Student: Which surface of the target, a YebG family protein from Gammaproteobacteria, does this minibinder cover?

Target: MAVEVLYRSSRDPERLFMDKAEADRYDKMLELAESLAEVLQKAVPDLTDKQAEDVGIYMARHRDLFAKAFKSQPDVLAELNGKESA

Starting binder: SNELDRFIEEAFRLYMRIFPGADPEEVRRLNEENRDVYEEMLRLLQELDEGRISEDELLRRLEELAERYGVKLIVVPDVSKDGPGIQILIVQ

A model of the two together, with the target as the first chain:
Amino acid sequence: MAVEVLYRSSRDPERLFMDKAEADRYDKMLELAESLAEVLQKAVPDLTDKQAEDVGIYMARHRDLFAKAFKSQPDVLAELNGKESA
Amino acid sequence: SNELDRFIEEAFRLYMRIFPGADPEEVRRLNEENRDVYEEMLRLLQELDEGRISEDELLRRLEELAERYGVKLIVVPDVSKDGPGIQILIVQ
């Protein structure tokens, strides 16, 4: 096999993936994080670009949990309070 | 300066990202020795962009090209239109 394929994130081209679906999920996470950062900075103008970005990425990484909380189960966010960062 | 030079330079940059321990002078020499291969690959990508071949046909043509020249290729598509497009590099 003389040709191999690696998929890169369009929003972060330094990230390469063997699996296209994984690259796509990562890109969609970054797209959401960007939208969140923009909205949060409008709501809290004193947020720095870095703070807005960090919060946007954090929420986007946990988007399934946040979606559940927003829809009907706010208590599920407590799971995040018990986890170590990293 | 020209489109082929830009294509080869991007292949070099991506090679060094994938293989950071590689000797840059050897990688540049590899790419220069295979300039004709890069030119054919660029033509195939232009045919893809113009809709004259499909992605499946592109990959088939690249396998034939790699076998003909005795090289190995890494094809690096991005997952959306917002990215830099498809890049291809020769790895040996």

Tutor: It pairs a strand with the target's Ala2 to Arg8 stretch and reaches a neighbouring loop and helix. All structures and outcomes here are computed, not measured. Each round compares binder substitutions with the reference, the best design so far.

Student: Claim: leucine 14 to arginine with proline 84 to valine improves binding. Agree or disagree?

Tutor: Disagree; predicted binding is worse. Pro84 rests on target Arg8, which Leu14 grazes. Another arginine might repel it, but the variant cannot be placed reliably.

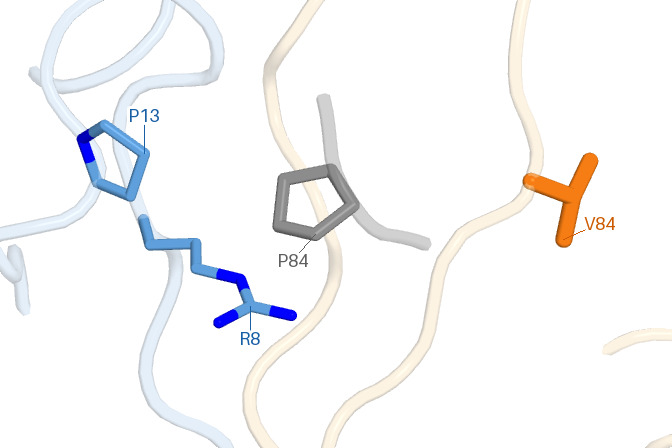
Proline 84 to valine, overlaid on the earlier pose near target Arg8 and Pro13, with the old side chain gray, the new orange and the target blue. Throughout, dashed lines are the polar contacts of just the one model drawn; the description keeps to bonds found in a majority of the models.

Student: Does leucine 14 to serine with leucine 73 to lysine strengthen or weaken the complex?

Tutor: It is predicted to weaken it. Leu73 lies against target Val3, a greasy neighbour that probably suits lysine poorly, though no dependable pose emerges.

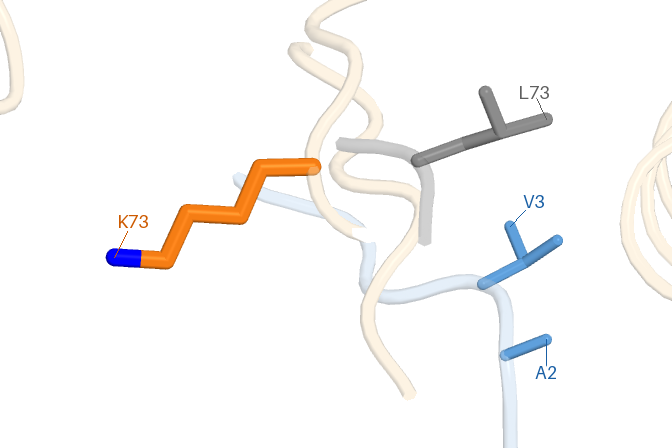
Leucine 73 to lysine, overlaid on the earlier pose near target Ala2 and Val3.

Student: What is your verdict on arginine 17 to isoleucine with lysine 72 to arginine?

Tutor: Favourable; predicted binding rises, and this becomes the reference. Ile17 keeps the contact with target Glu14. Arg72 forms a salt bridge with target Glu4, which lysine only brushes, and binder Glu10 gains one with target Arg8. Either substitution could be responsible.

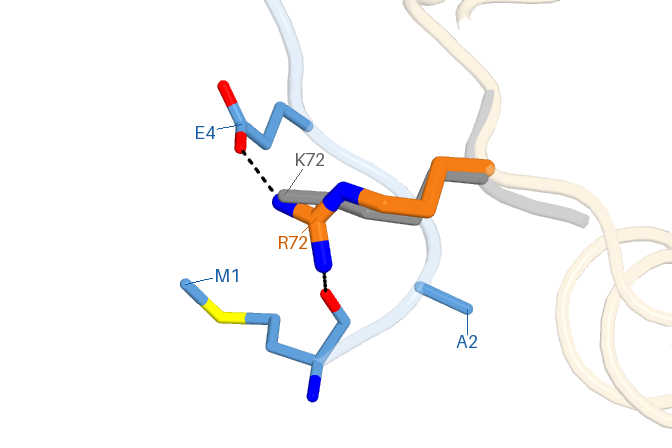
Lysine 72 to arginine beside target Met1, Ala2 and Glu4.

Student: Does leucine 14 to isoleucine with valine 79 to histidine make a weaker binder?

Tutor: Yes, weaker in the model. Position 14 shifts from target Leu16 to Arg8. His79 loses valine's packing on target Ala23, Asp24 and Asp27, suggesting that the ring fits that helix poorly.

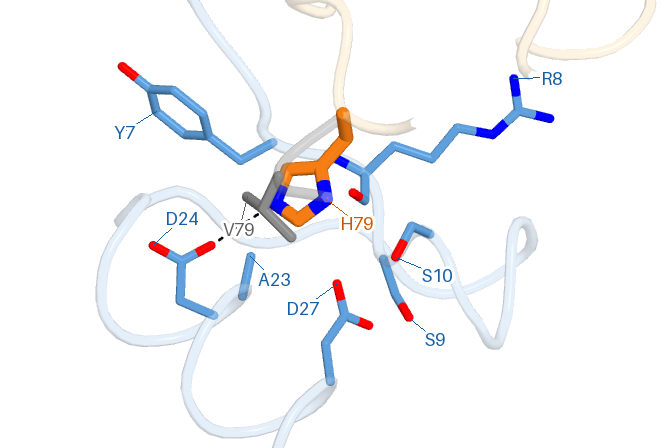
Valine 79 to histidine near target Arg8, Ala23, Asp24 and Asp27.

Student: Is the interaction likely to be reinforced by leucine 73 to histidine with isoleucine 74 to valine?

Tutor: No, it is predicted to be severely undermined. The original pair covers target Val3 and Leu6. That hydrophobic packing may suffer, but the variant has no trustworthy pose.

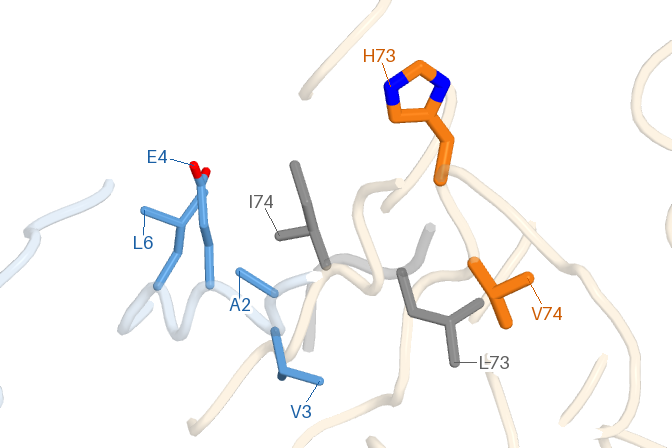
Leucine 73 to histidine and isoleucine 74 to valine near target Val3 and Leu6.

Student: Does arginine 72 to lysine with isoleucine 74 to arginine weaken binding?

Tutor: Yes, in the prediction. The salt bridge to target Glu4 moves from position 72 to 74. Arg74 still touches target Leu6, which may prefer an uncharged neighbour.

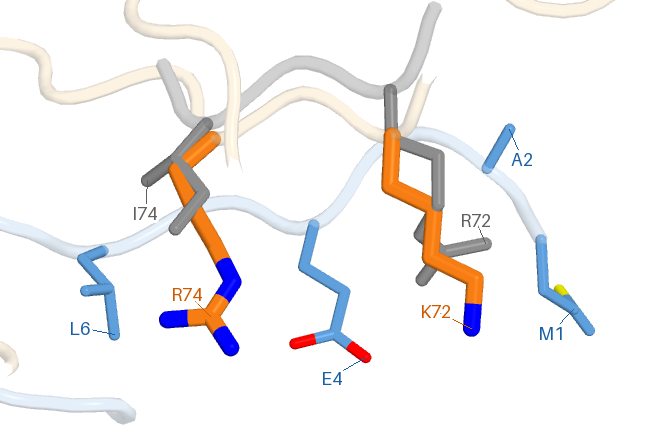
Isoleucine 74 to arginine and arginine 72 to lysine near target Glu4 and Leu6.

Student: Claim: isoleucine 17 to tyrosine with valine 79 to aspartate beats the reference. Agree?

Tutor: Disagree; modelled binding is worse. Tyr17 adds a hydrogen bond to target Glu14's backbone. Asp79 pairs with target Lys20 but gives up valine's helix packing and backbone bond to target Arg8, perhaps a poor trade.

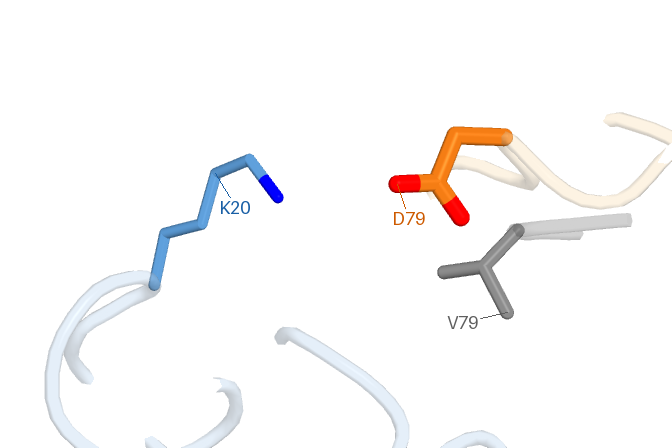
Valine 79 to aspartate near target Lys20, with the old binder overlaid on the new pose.

Student: Does leucine 73 to valine with aspartate 78 to proline strengthen or weaken the complex?

Tutor: The prediction is a weaker complex. Val73 keeps leucine's contacts, but proline loses aspartate's hydrogen bond to target Ser10, a plausible cost.

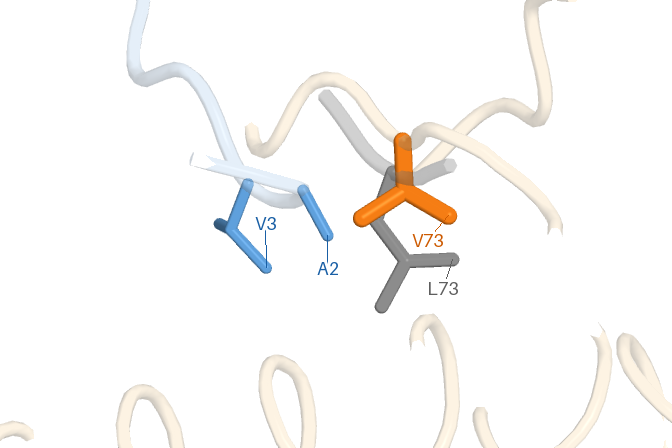
Leucine 73 to valine beside target Ala2 and Val3.

Student: Your verdict on isoleucine 18 to leucine with isoleucine 74 to valine?

Tutor: Favourable; computed binding rises, and both carry forward. Both still touch target Leu6, and Leu18 retains target Leu16. Binder Asp78 and Val79 gain packing on target Ser9 while Arg72's salt bridge disappears, so the cause is unclear. Val74's acceptance here points to His73 as the earlier problem.

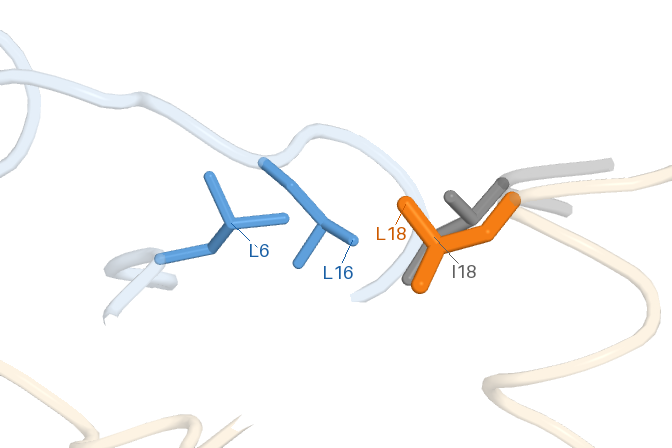
Isoleucine 18 to leucine beside target Leu6 and Leu16.

Student: Does glutamate 10 to aspartate with valine 76 to glutamate make a weaker binder?

Tutor: Yes, far weaker by prediction. Target Arg8 pairs with Glu10 and rests against Val76. Shortening one and charging the other may disrupt this, though the new pose is uncertain.

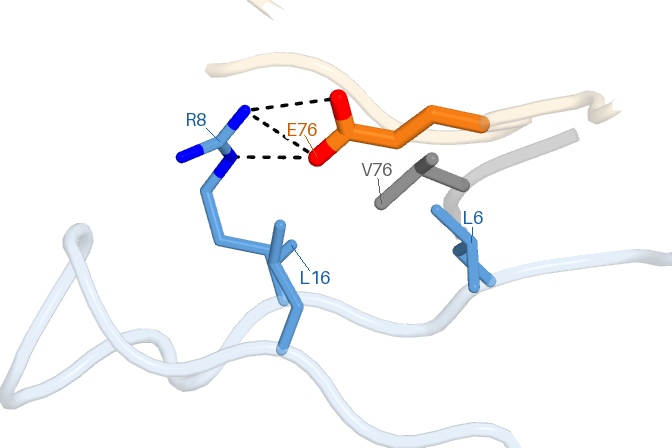
Valine 76 to glutamate near target Leu6, Arg8 and Leu16.

Student: Is glutamate 10 to histidine with leucine 59 to isoleucine likely to reinforce the interaction?

Tutor: No, expect it to be greatly undermined. Position 59 only skims target Val5 either way, while His10 loses the salt bridge to target Arg8, the likelier cause.

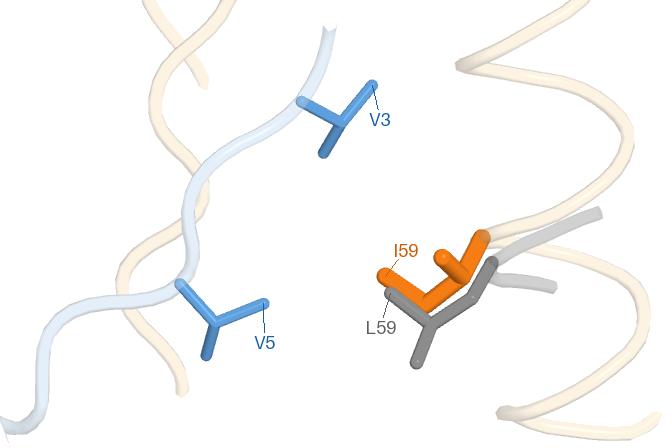
Leucine 59 to isoleucine near target Val3 and Val5.

Student: Does glutamate 10 to asparagine with leucine 73 to isoleucine weaken binding?

Tutor: Yes, predicted binding drops sharply. Neutral Asn10 loses target Arg8, and Ile73 keeps its backbone bonds but stops packing against target Val3. Either loss could matter.

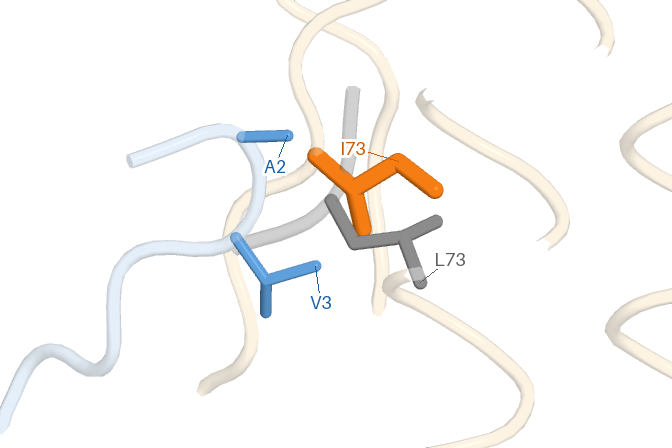
Leucine 73 to isoleucine beside target Ala2 and Val3.

Student: Claim: serine 80 to isoleucine with glutamine 87 to aspartate binds better. Agree?

Tutor: Disagree; it is predicted to bind far worse. Asp87 gains a salt bridge with target Arg8, but Ile80 lacks serine's hydroxyl for bonding to target Ser10 and Asp27, and binder Asp78 loses contacts too. The bridge apparently cannot compensate.

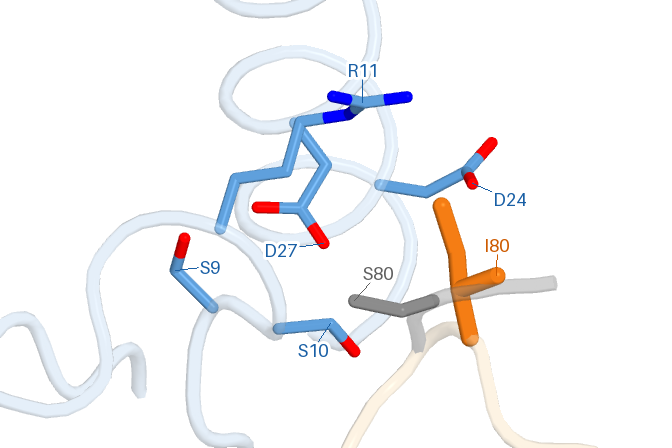
Serine 80 to isoleucine near target Ser10 and Asp27.

Student: Does valine 71 to lysine with proline 77 to isoleucine strengthen or weaken the complex?

Tutor: It strengthens the modelled complex, and both join the reference. Position 71 stays marginal beside target Ala2. Ile77 keeps the packing on target Val5 and Tyr7 and adds a backbone bond to target Leu6. Unlike proline, it has an amide hydrogen to donate, which probably improves strand pairing.

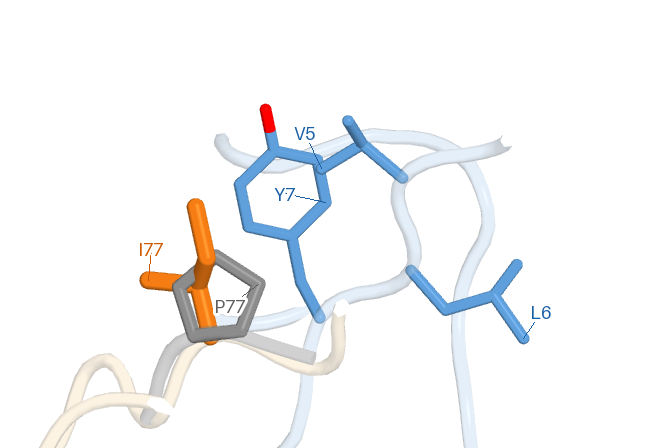
Proline 77 to isoleucine beside target Val5, Leu6 and Tyr7.

Student: What verdict would you give glutamate 63 to valine with valine 79 to aspartate?

Tutor: Very unfavourable; predicted binding falls steeply. Val63 loses glutamate's hydrogen bonds to the backbone of target Ala2 and Val3. Asp79 again swaps valine's packing for a bridge to target Lys20, possibly repelled by target Asp24 and Asp27.

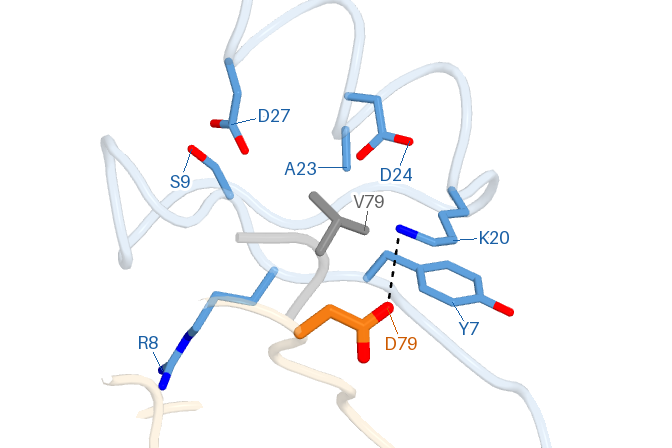
Valine 79 to aspartate near target Lys20, Asp24 and Asp27.

Student: Does serine 80 to glutamate with proline 84 to glycine weaken binding?

Tutor: Yes, as modelled. Glu80 loses serine's hydrogen bonds and brings negative charge near target Asp27, probably causing repulsion. Gly84 loses proline's faint contact with target Arg8 and Ser10.

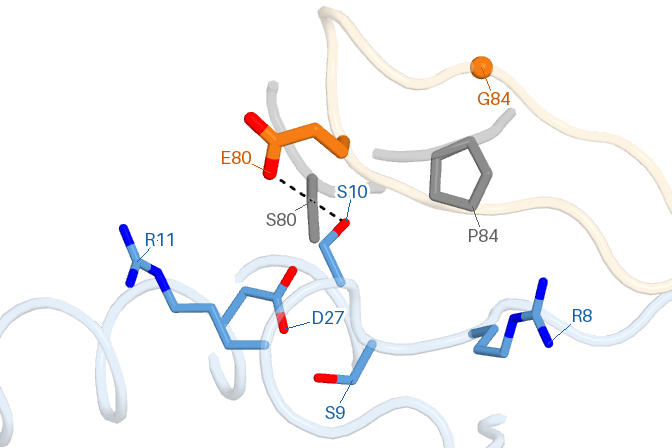
Serine 80 to glutamate and proline 84 to glycine near target Arg8, Ser10 and Asp27.

Student: Which design is best overall?

Tutor: The one carrying Ile17, Leu18, Lys71, Arg72, Val74 and Ile77, predicted to bind far better than the start.

Its sequence: SNELDRFIEEAFRLYMILFPGADPEEVRRLNEENRDVYEEMLRLLQELDEGRISEDELLRRLEELAERYGKRLVVVIDVSKDGPGIQILIVQ

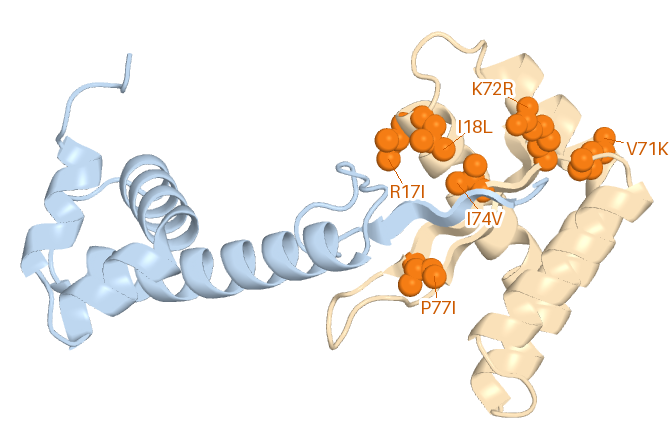
The final complex, with the target pale blue, the binder pale orange and changed side chains as orange spheres.

Student: What does this target want from a binder?

Tutor: The predictions favour a strand whose backbone pairs with the target through positions 73, 75, 77 and 79, with aliphatic side chains: Leu73 on target Val3, Val74 on target Leu6, Ile77 on target Val5 and Tyr7, and compact Val79 against the target helix. Nearby, Leu18 covers target Leu16 and Val76 supports target Arg8.

They also favour polar partners around that core: Glu63 for the target's N-terminal backbone, Asp78 for target Arg8 and Ser10, and small Ser80 for target Ser10 and Asp27. Binder Glu10 looks worth keeping, since every variant replacing it fares far worse, although its salt bridge is not evident in the final interface.

They disfavour polar residues at 73, histidine at 79, and acids at 79 or 80, and a new salt bridge alone does not ensure a gain. Because the substitutions come in pairs, these individual preferences remain inferences.